# Designing a minibinder against Mini-ribonuclease 3

The target was bacterial Mini-ribonuclease 3.

Target sequence: MEEKLIVEDNKDFIGIIRQVLDVKQVDVMSYSPLTLAYIGDDAYDLVIRTYLLGKGNMPVNKLNRMADGLVRAKAQSDMMDVIEPMLDEEEHAVYKRGRNAKSYTKAKNATVADYRRATGFEALMGYLYLQGRYVRMVELIRAGIIERLDADEI

Starting binder sequence: NEEDEDLTARDQRAARKAAYRLMMLISDPASAELVYELAVAAEDHVSLDTIRRGRALREHYAGSPNAAIRRLLTELVAILERLHARQ

Co-folded model of the target and the binder:
Amino acid sequence: MEEKLIVEDNKDFIGIIRQVLDVKQVDVMSYSPLTLAYIGDDAYDLVIRTYLLGKGNMPVNKLNRMADGLVRAKAQSDMMDVIEPMLDEEEHAVYKRGRNAKSYTKAKNATVADYRRATGFEALMGYLYLQGRYVRMVELIRAGIIERLDADEI
Amino acid sequence: NEEDEDLTARDQRAARKAAYRLMMLISDPASAELVYELAVAAEDHVSLDTIRRGRALREHYAGSPNAAIRRLLTELVAILERLHARQ
Repeated sequence: MEEKLIVEDNKDFIGIIRQVLDVKQVDVMSYSPLTLAYIGDDAYDLVIRTYLLGKGNMPVNKLNRMADGLVRAKAQSDMMDVIEPMLDEEEHAVYKRGRNAKSYTKAKNATVADYRRATGFEALMGYLYLQGRYVRMVELIRAGIIERLDADEI
Repeated sequence: NEEDEDLTARDQRAARKAAYRLMMLISDPASAELVYELAVAAEDHVSLDTIRRGRALREHYAGSPNAAIRRLLTELVAILERLHARQ
């Protein structure tokens, strides 16, 4: 009875989700970049809010304001200035797939470029999350937000 | 003012989340592309034309059997209207 619900001793969150909800692992690269960004948006948001809760108990509206400074498209785009040179070939390909997921010929303002880079970042986060590569995911996030922390953004 | 900036940032994030979900649910390429354009506009500038196009898309899917599509388009249009009002 209980043994079929206990798959791993290490409490791998994605493994637990798949086992308990009875879903199989899919080749992560078979997902579209928008699908990767879809789940990456939520995964990144969870990491940021977990981090902020760890800094101190605060009213939810303050939590939302602090989280916004790190999860909005411009913040994610700025993070990629630090993160992109750290990426290996496969990670960089995932980022580029997300950045170019809806490719338009536009002589465009910085906001469109920020949105595209943010989508690339979220696709990368989704890729790492679905692969169970949490250490790599959080290390990249830490690198990207540390400059914002030094600039009193948090 | 700071309260308006907080509400705008919240709405922009909500629009991006709604747009990702809509683009995954909507199979028609032209409709999915319009959702993307609305999401970009939410991060840049929401014009009256942006709102008109969002409302038309919502009406196009008003009869959809997919309740998530109907709910998300209603949410997205409301977000665009709030963003426009604060610009």

All structures and binding effects described here were computed, and would need experiments to confirm them.

## R21Q

R21, on the binder's first helix, lay against the target's Y38 and was changed to glutamine. Predicted affinity rose sharply, and this variant became the incumbent.

Q21 still rested on Y38, while the binder's Y20, Y36 and E43 lost their packing against target Y38, K102 and Y115, respectively. A smaller, neutral side chain may have suited the spot beside the aromatic ring, but the contacts did not explain so large a gain.

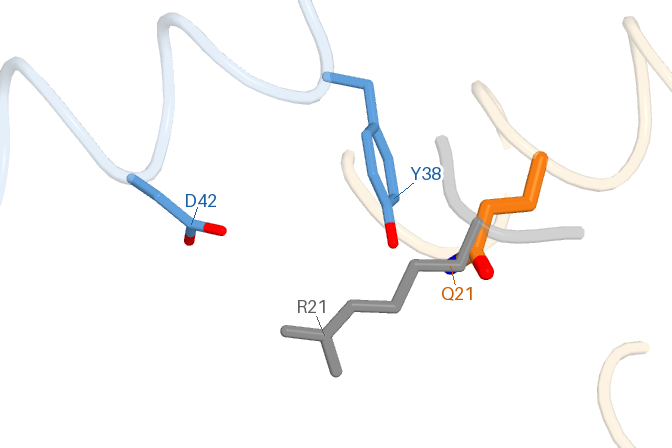
R21Q beside target Y38 and D42, with the old side chain in gray, the new one in orange and target residues in blue. These views use one predicted model apiece and draw its polar contacts as dashes; the text goes by what most predictions agree on, which may be fewer bonds.

## A32S

On the binder's second helix, A32 only grazed target Y104. Replacing it with serine left the ranking essentially unchanged, and alanine stayed.

S32 formed a hydrogen bond to target K102. Elsewhere, binder M24 and Y36 gained packing, but binder E33 came off Y104 and binder R53 approached the similarly charged target K106. These effects may have cancelled out.

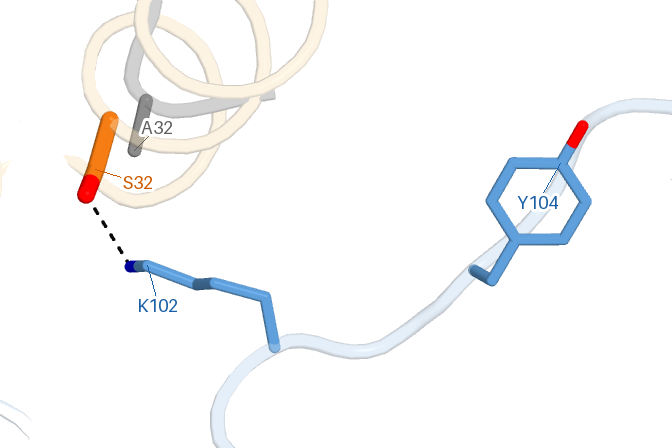
A32S with target K102 and Y104.

## R13H

Histidine replaced the binder's R13, a first-helix residue that formed salt bridges with target D41 and D45 while lying close to the positive target R49. The variant ranked lower and was dropped.

H13 hydrogen-bonded to D41 and touched target V71, but the salt bridges were gone, as was the contact between binder A9 and target D68. Histidine is shorter than arginine and mostly neutral, so it probably served this acidic patch less well, even with the repulsion from R49 relieved.

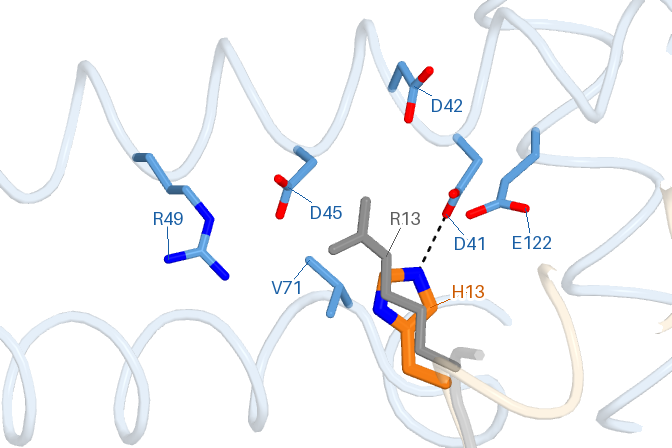
R13H among target D41, D42, D45, R49, V71 and E122.

## Y36F

The binder's Y36, on the second helix, leaned against target Y104 and Y115. Removing its hydroxyl to give phenylalanine produced a better predicted binder, and the edit was carried forward.

F36 kept Y115 and met target T105 and V112. Binder A32 now rested on Y104, and the backbone of binder M23 hydrogen-bonded to target K102. A plain ring probably settled more easily on this partly nonpolar surface, since burying a hydroxyl without a partner is costly.

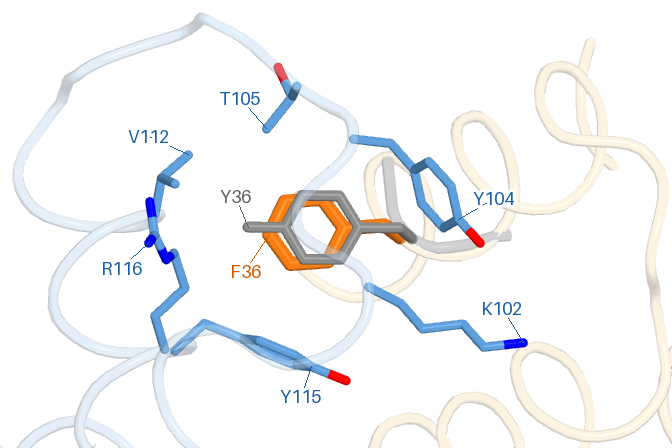
Y36F surrounded by target K102, Y104, T105, V112, Y115 and R116.

## R16Y

Tyrosine was placed at binder position 16 on the first helix. The arginine there had formed salt bridges with target D41 and E122, hydrogen-bonded to Q76 and the backbone of V71, and lain against A73 and Y115. The predicted loss was large, so R16 remained.

The variant could not be placed on the target with confidence, leaving no new contacts to interpret. A rigid, neutral ring presumably could not replace a charged group that donates hydrogen bonds in several directions.

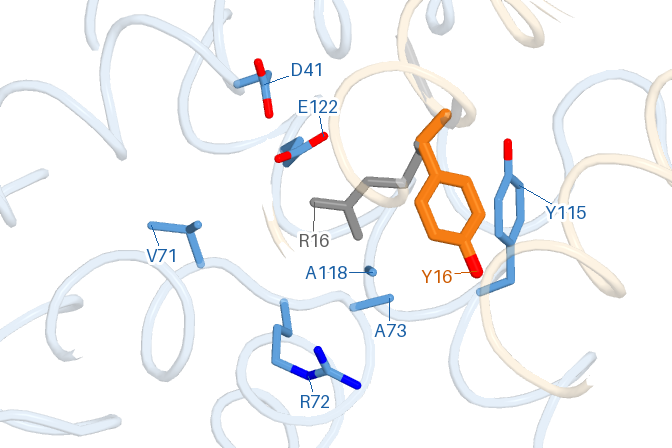
R16Y, with the variant laid onto the earlier design's pose, near target D41, V71, A73, Y115 and E122.

## E33I

E33, on the binder's second helix, sat against target Y104 and was exchanged for isoleucine. This variant came out far behind the incumbent and was discarded.

I33 made no lasting contact with the target. The binder shifted, and its E2 and D6 lost their hold on target R65. An acidic side chain may have helped position the binder along the lysine-bearing loop around Y104, and a β-branched hydrophobic residue would be a poor substitute.

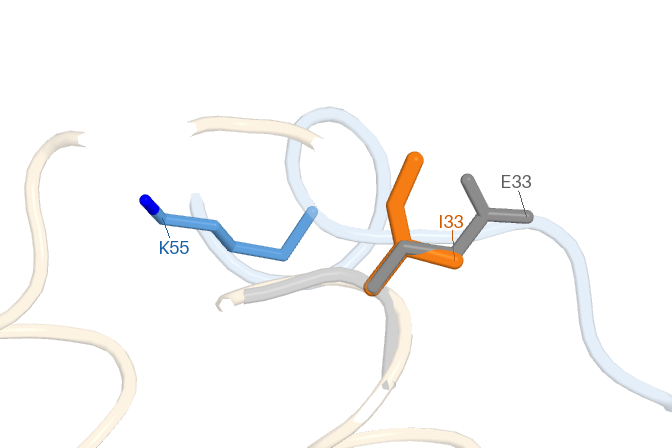
E33I, with the old binder laid onto the new pose and target K55 drawn.

## D6V

Near the start of the first helix, binder D6 touched target R65 and formed a salt bridge with it. With valine in its place the design ranked higher and became the incumbent.

V6 kept the packing against R65 without the charge pair. Exposed salt bridges often contribute little because water already solvates both partners well, and a compact nonpolar group against the arginine's aliphatic stem may have been worth more.

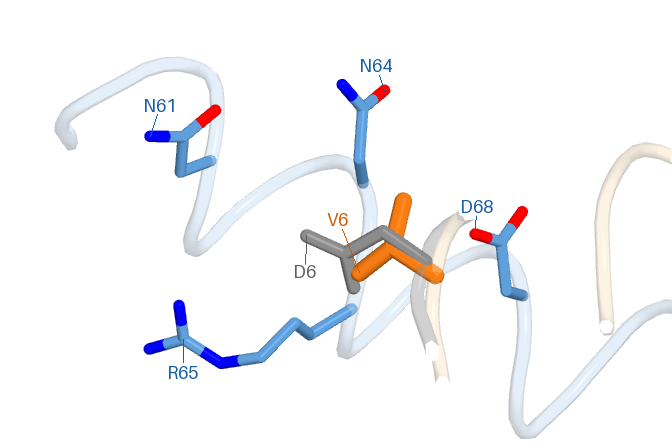
D6V facing target N61, N64, R65 and D68.

## A32S with V6 and F36 present

Serine was tried again at binder position 32, where alanine now lay against target Y104. The prediction was about level with the incumbent, which was retained.

This time S32 merely brushed target K102 and Y104. With or without a hydrogen bond, serine had made no clear difference, suggesting that the position accepted either small residue.

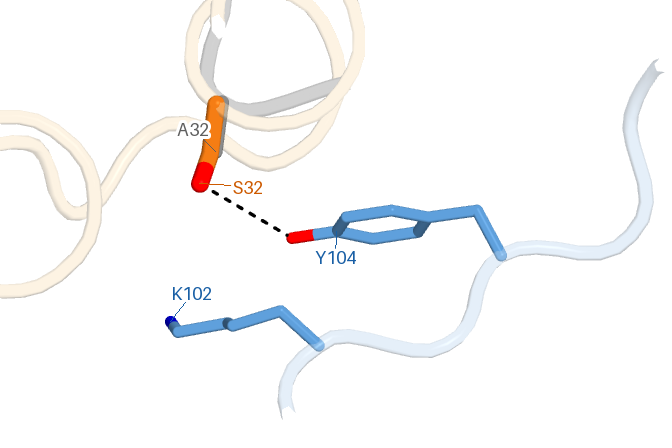
A32S in the updated binder, beside target K102 and Y104.

## M23K

The binder's M23, on the first helix, rested its side chain on target L34 and hydrogen-bonded through its backbone to target K102. When it became lysine, predicted affinity fell steeply, and methionine was kept.

K23 made only glancing contact with target L34, K102 and Y115. Binder R16 gained a salt bridge to target D41 but lost its bond to Q76, and binder F36 left target R116. The likely problem was a lost hydrophobic contact, compounded by a positive charge placed near K102.

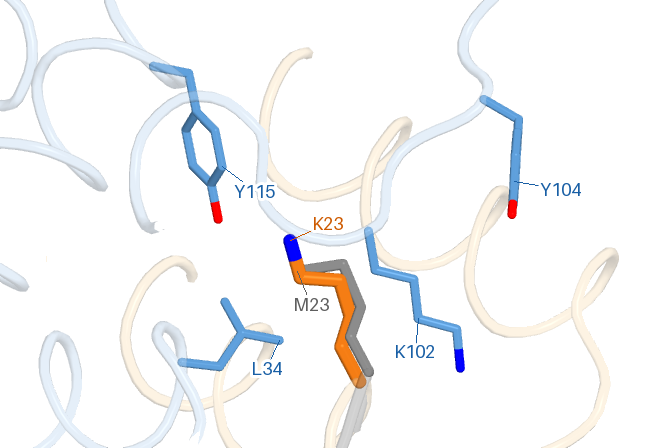
M23K with target L34, K102, Y104 and Y115.

## V6Y

Binder V6, which lay along target R65, was enlarged to tyrosine. The result was a much poorer predicted binder, and valine stayed.

Y6 rested on target N64 instead. Farther along the helix, binder K17 lost its salt bridge to target D41 while binder R16 gained one. The bulky, rigid ring may have nudged the first helix and disturbed its fit to the acidic patch.

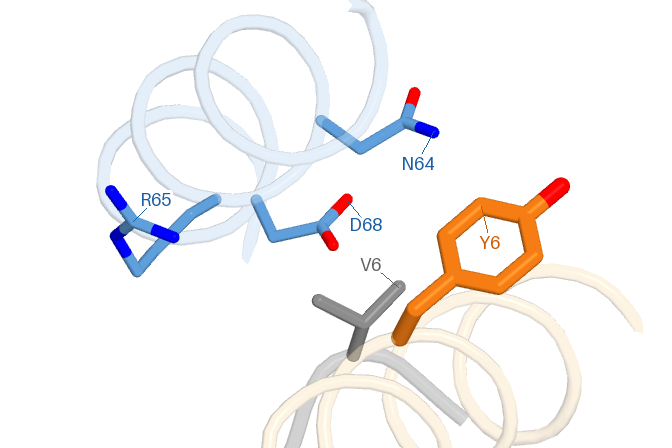
V6Y beside target N64, R65 and D68.

## Y20W

Tryptophan replaced the first-helix residue Y20, whose ring met target A37 and T119 and which hydrogen-bonded to T119 and E122. The variant ranked lower and was set aside.

W20 spread across target A37, Y38, D41, T119 and E122 and kept a hydrogen bond to T119, but made none to E122. Binder K17 also shifted its packing from Y38 to D41. Broader contact apparently did not repay the cost of covering a carboxylate while removing its hydrogen-bond partner.

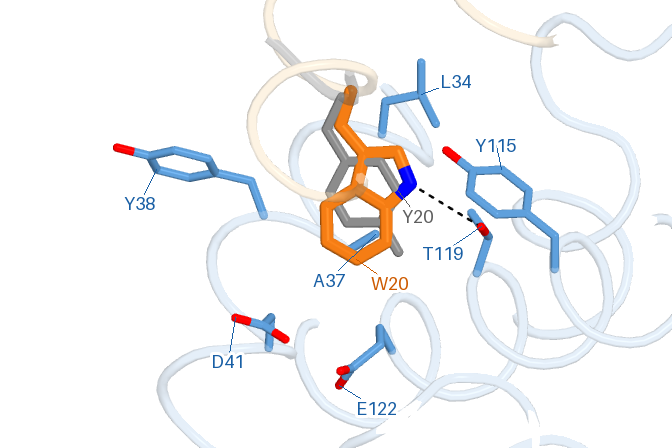
Y20W among target L34, A37, Y38, D41, Y115, T119 and E122.

## E33P

The binder's E33, still in contact with target Y104, was changed to proline. This brought a predicted loss, and the edit was not kept.

P33 also touched Y104, while binder F36 traded target R116 for S103. Contact with Y104 was therefore not sufficient. As with isoleucine, the missing negative charge may have mattered, and proline could also have strained the helical backbone.

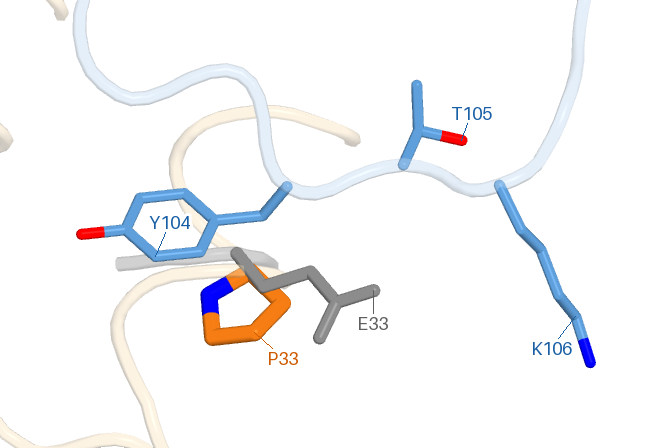
E33P next to target Y104, T105 and K106.

## L48P

L48, on the binder's third helix, had no persistent contact with the target. Substituting proline left predicted affinity about where it was, and the incumbent stood.

P48 likewise stayed clear of the target, although binder V6 picked up a contact with target N64. Distance from the interface probably explained the indifference. Because proline often destabilizes helices, this result was no assurance that the fold would tolerate it.

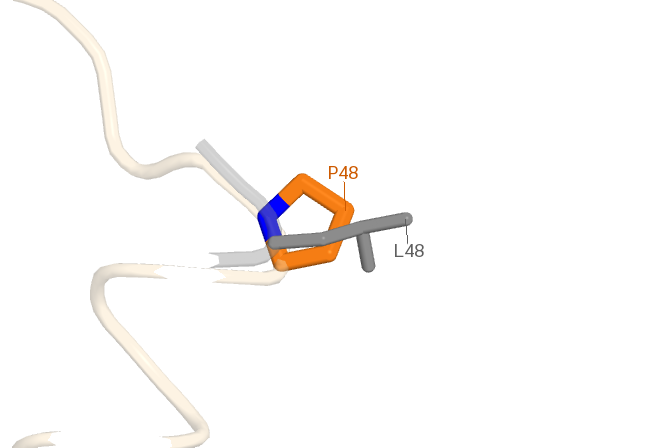
L48P, with no target residue close enough to be drawn.

## P29W

P29, on the binder's second helix, lightly touched target Y104 and was replaced by tryptophan. The variant came out behind in the prediction, so proline remained.

W29 made fuller contact with Y104, so the contacts did not account for the loss. Proline is often well suited to the beginning of a helix, and its value here may have lain in shaping the binder.

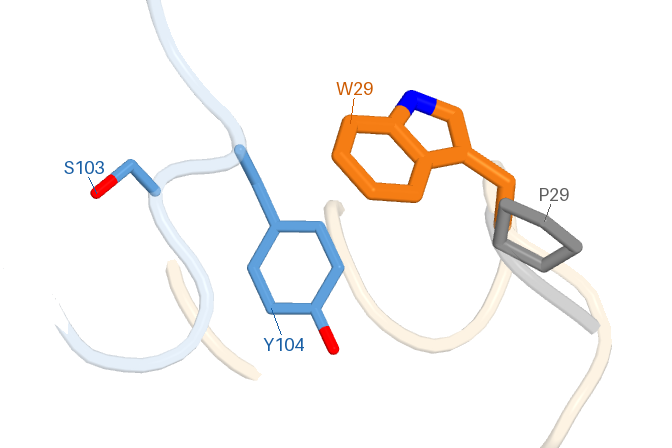
P29W near target S103 and Y104.

## E43Q

Farther along the second helix, binder E43 skimmed target A73, T111 and Y115. Converting it to glutamine gave a predicted gain and a new incumbent.

Q43 settled against Y115. Elsewhere, binder K17 added packing on target D41, and binder F36 lost target R116. Glutamine has nearly the shape of glutamate without the charge, so it probably paid less to shed water beside the aromatic ring.

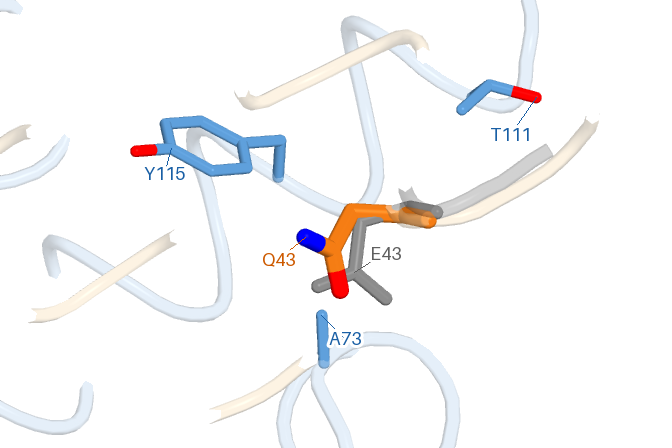
E43Q with target A73, T111 and Y115.

## Y20W with Q43 present

Tryptophan was tried again at binder position 20, where tyrosine now touched target A37, Y38 and T119 and hydrogen-bonded to E122. This variant ranked far lower, and Y20 stayed.

W20 kept those neighbors and also reached target L34 and D41, but formed no hydrogen bond to the target. In both backgrounds the bond to E122 had disappeared, supporting the inference that the tyrosine hydroxyl mattered more than extra ring area.

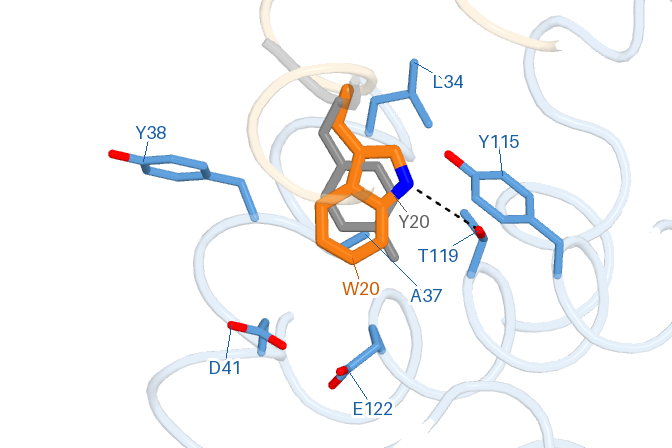
Y20W in the updated binder, with target L34, A37, Y38, D41, Y115, T119 and E122.

## K17Y

The binder's K17, on the first helix, lay against target Y38 and D41 and formed salt bridges with D41 and D42. Predicted affinity fell when it was changed to tyrosine, and lysine was retained.

Y17 preserved the packing and hydrogen-bonded to D42, but could not form salt bridges. As at binder position 13, a neutral hydrogen bond seemed a poor exchange for a positive charge facing these aspartates.

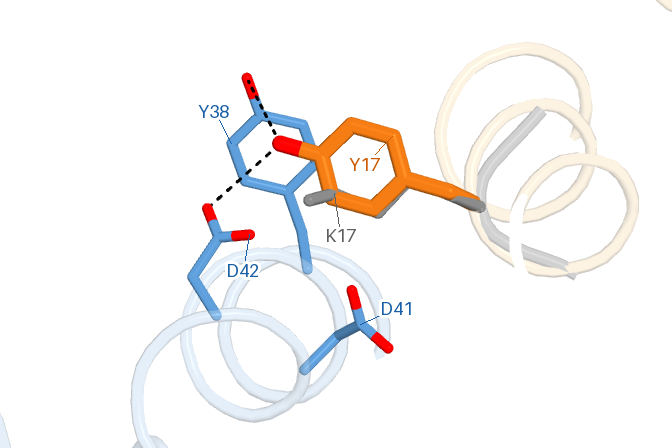
K17Y facing target Y38, D41 and D42.

## V6M, Q21M and E33D

Three binder edits were made together: V6 and Q21 became methionine, and E33 became aspartate. The old residues had touched target R65, Y38 and Y104, respectively. The combination came out ahead in the prediction, and all three were kept.

M6 only grazed target N64 and D68, while M21 stayed on Y38. D33 kept Y104 and formed salt bridges with target K102 and K106. Binder F36 and E37 gained packing on K102 and Y104, respectively, while hydrogen bonds from binder R10 to N64 and from the binder's M23 backbone to K102 were lost. The new salt bridges offered a plausible explanation, but no edit was tested alone, so none could be given the credit.

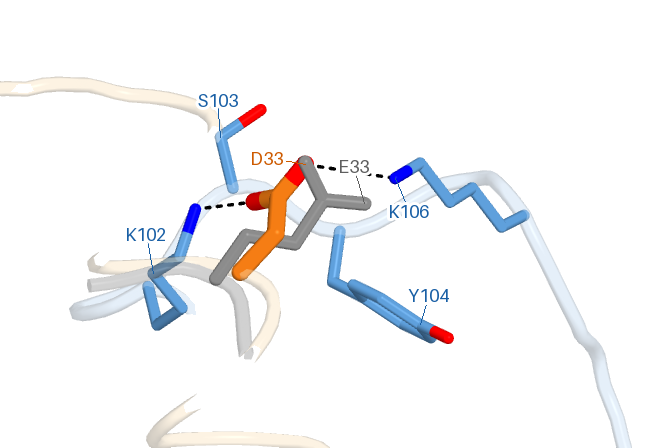
E33D beside target K102, S103, Y104 and K106.

## The resulting design

That variant was the best overall and ranked far higher than the start. It carried D6M, R21M, E33D, Y36F and E43Q, and its interface was predicted with confidence.

Final binder sequence: NEEDEMLTARDQRAARKAAYMLMMLISDPASADLVFELAVAAQDHVSLDTIRRGRALREHYAGSPNAAIRRLLTELVAILERLHARQ

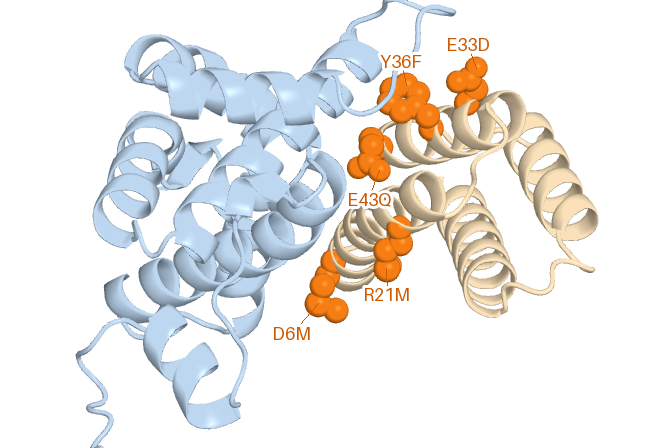
The whole final complex, with the target in pale blue, the binder in pale orange and side chains that differ from the start as orange spheres.

## What this target wants from a binder

On the binder's first helix, the predictions favored long, positive side chains facing the target's acids: R13 and K17 at the patch formed by D41, D42 and D45, and R16 at E122. They also favored tyrosine at binder position 20, hydrogen-bonded to target E122, and methionine at position 23 against target L34. Binder M24, never varied, extended that nonpolar contact. Position 21 did well with an uncharged, flexible side chain on target Y38.

On the second helix, the predictions favored phenylalanine at position 36 and neutral glutamine at 43, which joined binder A39 and V40 around target Y115. Position 33 did best with an acidic residue near target K102 and K106. At the other end of the interface, binder position 6 preferred valine to aspartate or tyrosine, while methionine there was assessed only in combination.

The predictions argued against replacing the binder's central positive residues with neutral rings, putting lysine at position 23, or using isoleucine or proline at 33. They also disfavored tyrosine at 6 and tryptophan at 20 or 29. Matching the target's charges and hydrogen-bonding groups generally appeared to count for more than adding bulk.